Engineer: The target is an HTH marR-type domain-containing protein from Alphaproteobacteria, possibly just one domain of it: MKESAAGKDLDLSVFTPYRIAFLGRMMSEQLGAAYSSEDLTIPEWRVLAVISQQEAVAARDVVARTPMDKMAVSRAVASLESKQLILREPTDDRRVSALRLSPKGKSVVERVSAIALEYEKALLDAMPEAERAAFFAGLARLESAVGSDRDQKTRPRAAE

The starting design is a 64-residue minibinder: QDPETPADQDLRFMLADKNAFTRQEKRGMKRFLENLLRRAIARGSPEKAKRLIRRQIRIVNQYL

Co-folded model of the target and the binder:
Amino acid sequence: MKESAAGKDLDLSVFTPYRIAFLGRMMSEQLGAAYSSEDLTIPEWRVLAVISQQEAVAARDVVARTPMDKMAVSRAVASLESKQLILREPTDDRRVSALRLSPKGKSVVERVSAIALEYEKALLDAMPEAERAAFFAGLARLESAVGSDRDQKTRPRAAE
Amino acid sequence: QDPETPADQDLRFMLADKNAFTRQEKRGMKRFLENLLRRAIARGSPEKAKRLIRRQIRIVNQYL
């Protein structure tokens, strides 16, 4: 039974927002363990992964695109710079700098990405193939409802 | 012995609620974690990482 008979009390264990937060924290910890030999914290990997999505990223856009508070993102950026995994480049607007992967950072991203994709495969293998399409459709509907974009390239032209 | 993380504490909270997971779902969690441990061993992961996974397996077992 997932609910009380009266249904009057909030039960966090079956409350969708709590369950999603719980799942996210569990996956982050398990992924962090998987790449722990790379000397990366979870915040550092999240920031590094965001920066890796394009050739150069404005520092303010890294903050906007990372699901972490601004101060945590700033600390991770500083740590990644000190580890020589990212490079900071000035832009024409002196108030804006761009971040990109260093050559060392590219190598780290390649290794951790392989680990992350292996983890994702293991996670999805726990789900029967017939259920995966429905799960991703449901996930996308929740993302749309709250206004988030899970993928940079999620708008096929055919739907327009 | 490493202390429990916030994720471990959330796992305990969810497992302690008899309505959160069926016994079959808890067994599925255990199988998933055992697979992660096998992959960590095969990869030569640090002992701290393997201890984290073993701790989560132990937590799940307490509620089966």

How does it sit?

Analyst: Every structure and outcome here is a computed prediction, with no experiment behind it. The binder's first helix lies along the target's Y18, F22, R25, M26 and E29, and the loop after it reaches the target's S13. The second helix covers a target stretch from I115 to L123, while the third meets the target's Q30 and A33.

Engineer: So if I introduce A7L in the binder's first helix, does binding go down?

Analyst: No, it's predicted to go up. Alanine already rests against the target's R25, M26 and E29, and leucine keeps those while also reaching F22. The binder's T5 slips off the target's E29, but its F13 picks up the target's S13. The larger nonpolar side chain probably fills space that alanine leaves empty. This variant becomes the incumbent, the best design so far and the base for the next swap.

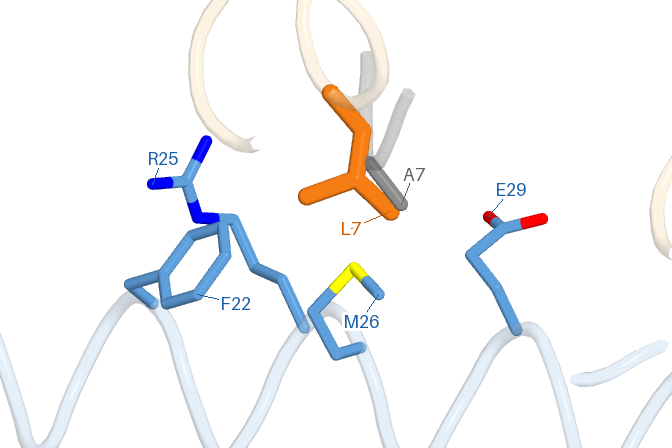
A7L beside the target's F22, R25, M26 and E29, with the old side chain gray, the new one orange and target residues blue. In every panel, a dashed line is a polar contact in that particular model; the description keeps to bonds found in a majority of the models.

Engineer: Could A49Y, in the third helix, boost affinity for the target?

Analyst: Yes, a boost is predicted. Alanine touches only the target's A33, whereas tyrosine spreads over Q30, A33 and A34. Those small target alanines plausibly leave room for a broad ring. The second helix adjusts too: the binder's R39 trades the target's E118 for A122 and a salt bridge with D125, while the binder's F32 and L36 give up some packing. The gain may therefore reach beyond the ring itself. Y49 joins the incumbent.

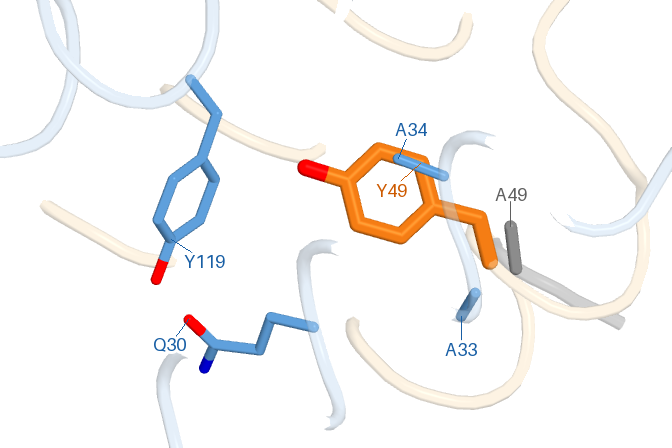
A49Y with the target's Q30, A33, A34 and Y119, the old binder laid onto the new pose.

Engineer: I'm worried that D17E with N19V, both in the loop after the first helix, might wreck binding. Should I be?

Analyst: Yes, binding is predicted to worsen. The binder's D17 hydrogen-bonds to the target's S13 but sits near the like-charged target D11. Glutamate keeps that repulsion and loses the hydrogen bond. At binder position 19, asparagine only grazes the target's V14, and valine only grazes D11 and V14. The lost bond is a plausible cause, though the swaps can't be separated. Neither is kept.

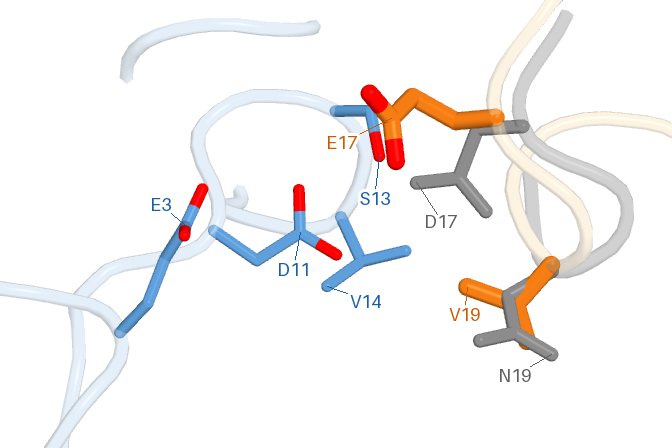
D17E and N19V near the target's E3, D11, S13 and V14.

Engineer: Should I expect L7Y with M14R, both in the first helix, to boost binding?

Analyst: No, expect a large decline. The prediction no longer places the binder with any confidence, so there are no new contacts to read. In the incumbent, L7 nestles against the target's F22, R25, M26 and E29, and M14 against its S13, Y18 and F22. Tyrosine may be too bulky, or arginine may put charge into a largely nonpolar patch. Either could be responsible, and both are dropped.

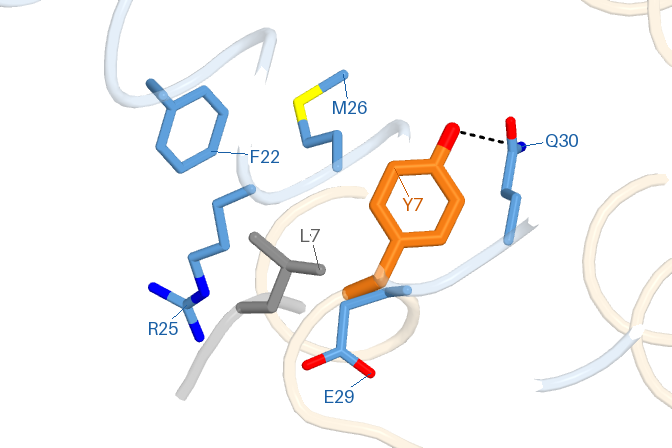
L7Y among the target's F22, R25, M26, E29 and Q30.

Engineer: How's binding affected by Q56L in the third helix?

Analyst: It isn't really, in the prediction. Glutamine's hydrogen bond to the target's Q30 gives way to leucine packing against M26 and Q30. The binder's R55 gains a salt bridge with the target's E29, but the binder's D8 comes near that same negative charge, and its L11 loses the target's M26. The gains and losses seem to cancel, so the incumbent keeps Q56.

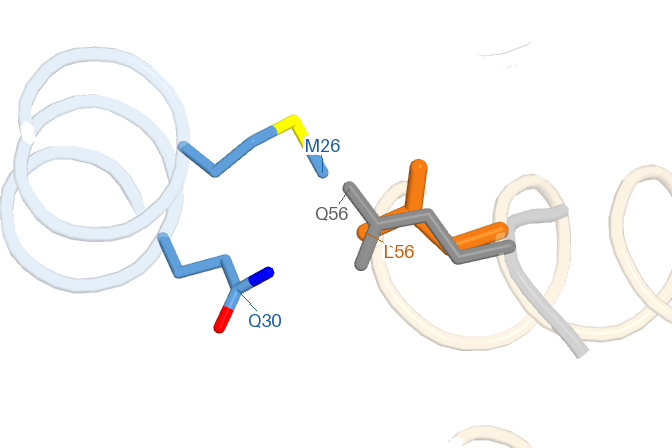
Q56L next to the target's M26 and Q30.

Engineer: If I introduce L52K, a turn earlier on that helix, does binding go down?

Analyst: Yes, predicted binding drops sharply. In the incumbent, leucine leans on the target's Q30, and lysine exchanges that for a salt bridge with E29. Some contacts appear elsewhere, but the binder's R39 loses the target's A122 and D125, and its P46 loses A34. An exposed salt bridge competes with water and often earns little, so it probably can't repay the lost packing. L52 stays.

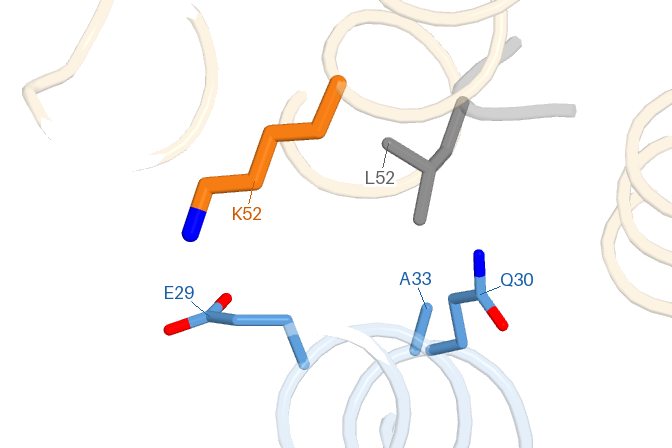
L52K alongside the target's E29, Q30 and A33.

Engineer: Could L36V in the second helix, with K48Q in the third, strengthen binding?

Analyst: No, the pair likely weakens it a great deal. Valine still meets the target's Y119, as leucine does. Lysine only brushes the target's S36, and glutamine holds no lasting contact. Again the binder's R39 leaves the target's A122 and D125, this time for E118, and its P46 leaves A34. The shorter, branched valine may change how the helix seats, but the local contacts alone don't explain so large a loss. The incumbent stands.

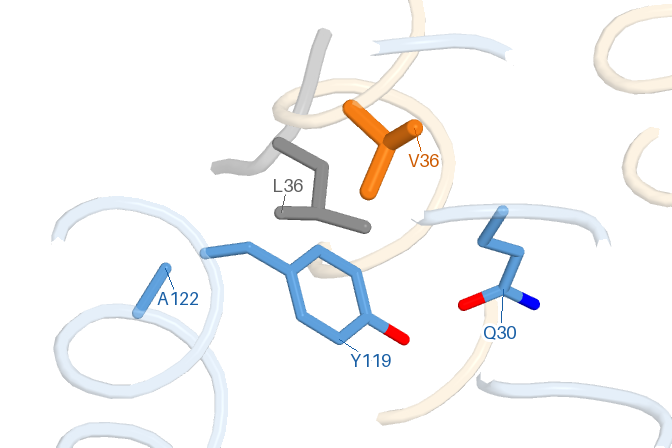
L36V with the target's Q30, Y119 and A122.

Engineer: I'm worried L52M might hurt binding. Should I be?

Analyst: No, it seems to leave predicted binding alone. Methionine keeps leucine's contact with the target's Q30 and extends to E29 and A33, with no evident benefit. Set beside lysine, this suggests the position suits an uncharged, nonpolar side chain and is flexible about its shape. The incumbent retains leucine.

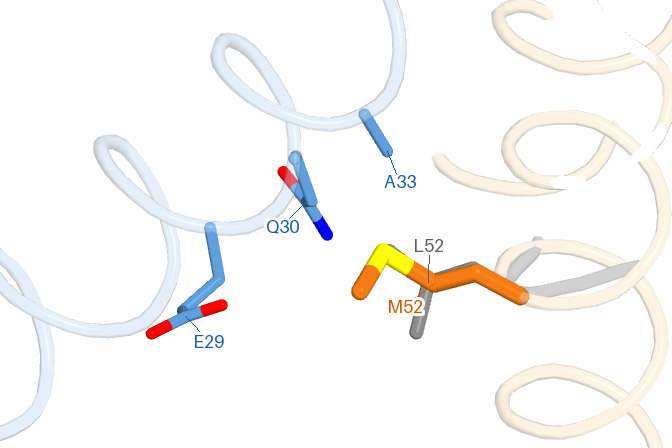
L52M against the target's E29, Q30 and A33.

Engineer: Should I expect a boost from D10E in the first helix together with D17S in the loop?

Analyst: Yes, a boost is likely. Glutamate preserves aspartate's packing on the target's F22 and its salt bridge with R25, and with its longer reach also hydrogen-bonds to Y18. Serine packs less against the target's S13 but keeps the hydrogen bond to it, and removes the negative charge beside the target's D11. Both changes make chemical sense, and neither can take the credit alone. Both go into the incumbent.

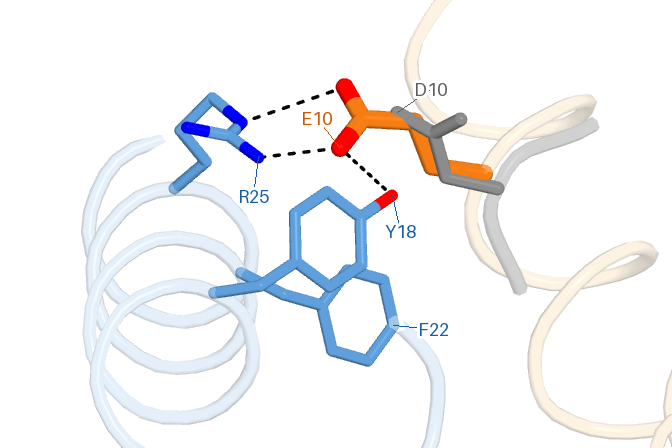
D10E facing the target's Y18, F22 and R25.

Engineer: How's binding affected by N19Y in that loop?

Analyst: Hardly at all, as modelled. In the present incumbent, the binder's N19 hydrogen-bonds to the target's D11. Tyrosine gives that up and merely skims the target's E3, D11 and V14. The bond apparently matters little, and the ring finds nothing to settle into. Asparagine remains.

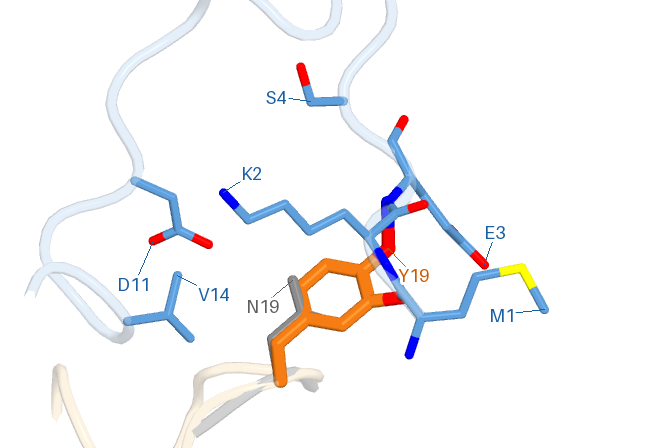
N19Y near the target's M1, K2, E3, S4, D11 and V14.

Engineer: So if I introduce K48L in the third helix, does binding go down?

Analyst: No, it's predicted to hold steady. Lysine and leucine each make only glancing contact with the target's S36, so this looks like an edge position where charge is unimportant. That makes L36V the likelier culprit in the earlier pair, although glutamine by itself is untested here. The incumbent is unchanged.

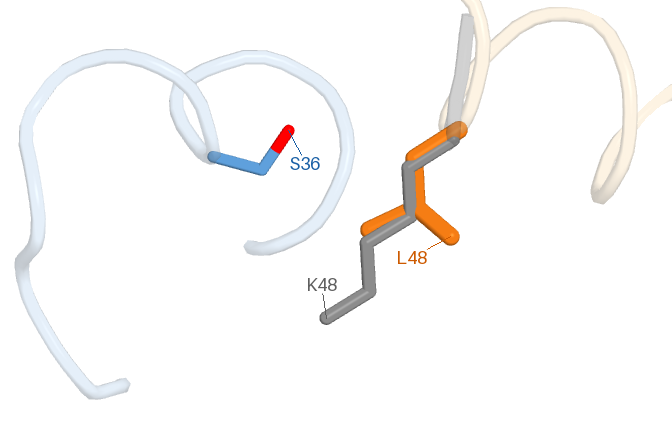
K48L beside the target's S36.

Engineer: Could R43K, in the second helix, improve affinity?

Analyst: No, binding likely stays level. Arginine lies against the target's E118 and forms a salt bridge with it, and lysine does both as well. One long, positive side chain appears to stand in for the other. R43 stays.

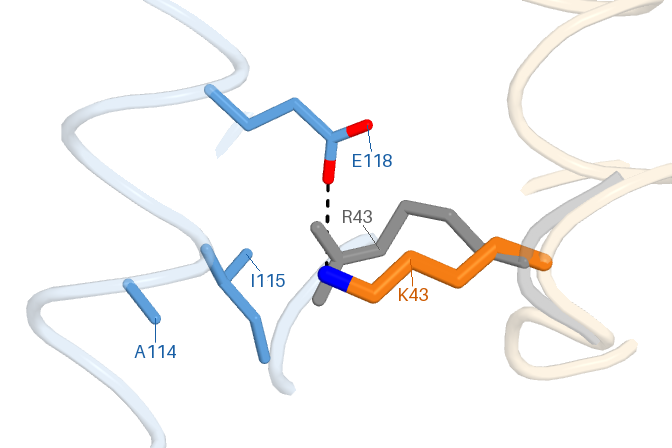
R43K with the target's A114, I115 and E118.

Engineer: I'm worried about A20D in the loop combined with R43L. Should I be?

Analyst: Yes, binding is predicted to worsen greatly. Alanine sits against the target's S13, and aspartate touches both S13 and V14, bringing a charge with no evident partner. At binder position 43, leucine loses the salt bridge and most of the contact with the target's E118. The binder's M14 also comes off the target's R19. Either swap could be costly, and neither carries forward.

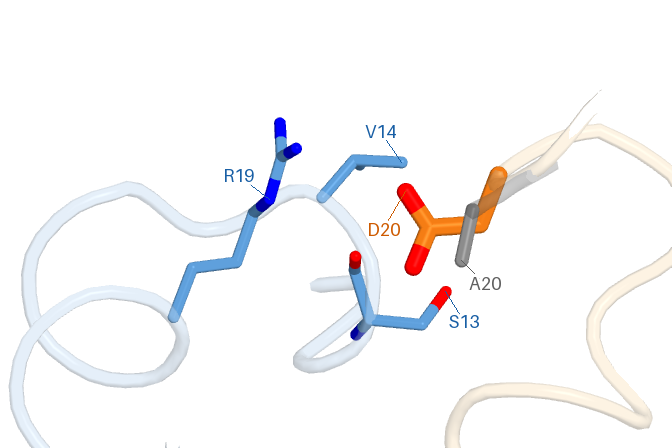
A20D close to the target's S13, V14 and R19.

Engineer: Should I expect F13H in the first helix, with Y49E in the third, to boost binding?

Analyst: No, expect a decline. The binder's F13 covers the target's L12, S13 and Y18, while the smaller, more polar histidine has no stable contact. Glutamate still reaches the target's A33 and A34 but loses tyrosine's hold on Q30, and the binder's P46 shifts from the target's A34 to S37. Each swap removes a broad packing surface, so both may contribute. The incumbent keeps both rings.

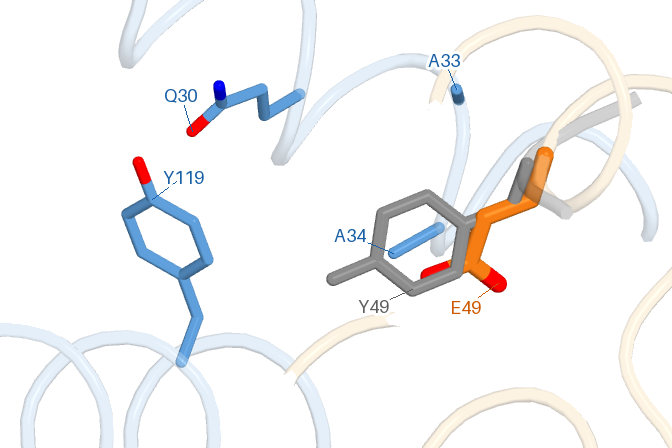
Y49E with the target's Q30, A33, A34 and Y119.

Engineer: How's binding affected by R43H?

Analyst: It's essentially unchanged in the prediction. Histidine still rests on the target's E118 but makes no salt bridge, so arginine's bridge appears dispensable. The large loss with A20D and R43L may then come from the aspartate, or from leucine's poor contact with E118. Arginine stays in the incumbent.

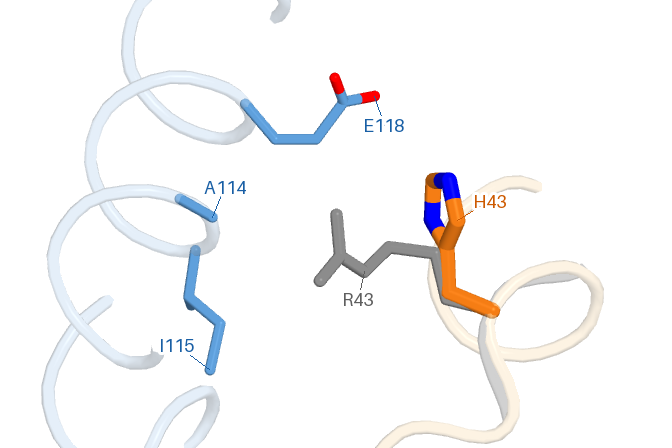
R43H by the target's A114, I115 and E118.

Engineer: If I introduce L11V in the first helix and F21M in the loop, does binding go down?

Analyst: Yes, it's predicted to drop. Valine touches the target's F22 and M26 just as leucine does, though it is shorter and less favorable in a helix. The binder's F21 only brushes the target's R19, and methionine makes no consistent contact. The binder's M14 loses that same arginine. Looser packing is plausible, but the contacts don't single out either swap. Both are discarded.

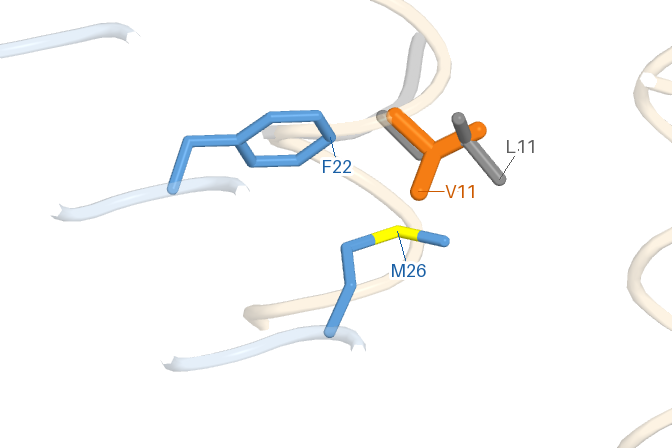
L11V against the target's F22 and M26.

Engineer: Could F13Y, in the first helix, raise affinity?

Analyst: No, binding likely stays about the same. Tyrosine covers the target's L12, S13 and Y18 just as phenylalanine does, and its hydroxyl adds no hydrogen bond to the target. The shared ring seems to do the work, and the incumbent keeps F13.

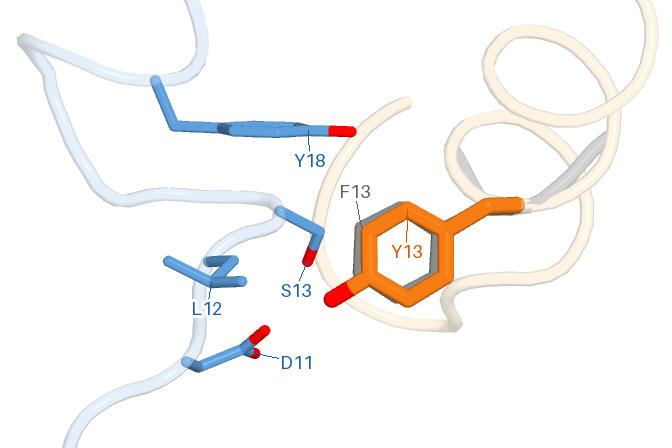
F13Y among the target's D11, L12, S13 and Y18.

Engineer: Which design comes out best overall?

Analyst: The incumbent carrying A7L, D10E, D17S and A49Y: QDPETPLDQELRFMLASKNAFTRQEKRGMKRFLENLLRRAIARGSPEKYKRLIRRQIRIVNQYL

Its modelled interface is confident, and its predicted binding is far better than the starting design's.

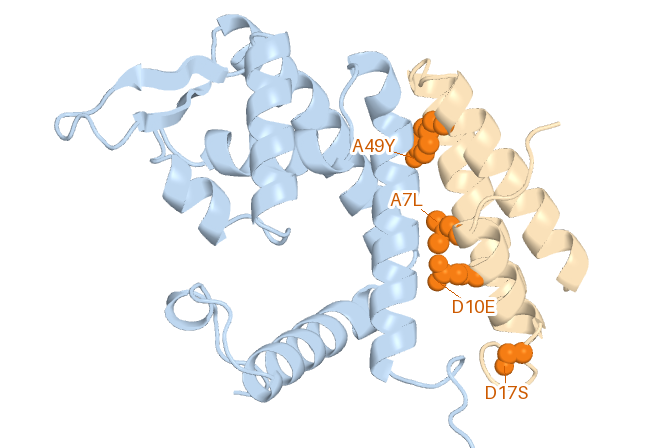
The whole final complex, with the target pale blue, the binder pale orange and side chains that differ from the start as orange spheres.

Engineer: So what does this target want from a binder?

Analyst: The predictions favor nonpolar coverage of the target's Y18, F22 and M26, supplied by the binder's L7, L11 and M14, with phenylalanine or tyrosine at binder position 13. They also favor tyrosine at binder position 49 over the target's Q30, A33 and A34, and leucine or methionine at 52. The binder's F32 and L36 pack against the target's L123 and Y119, with the binder's R39 reaching D125.

Among polar contacts, they favor a pairing: glutamate at binder position 10, meeting the target's Y18 and R25, and an uncharged serine at 17, bonding to the target's S13. Binder positions 19, 43, 48 and 56 tolerate some substitutions without a predicted gain.

The clearest thing to avoid is trading packing for charge at binder position 52. The predictions also caution against charge at binder positions 14, 20 and 49, tyrosine at 7, histidine at 13, and shortening leucine to valine at 11 or 36, though each of those warnings rests on a paired swap.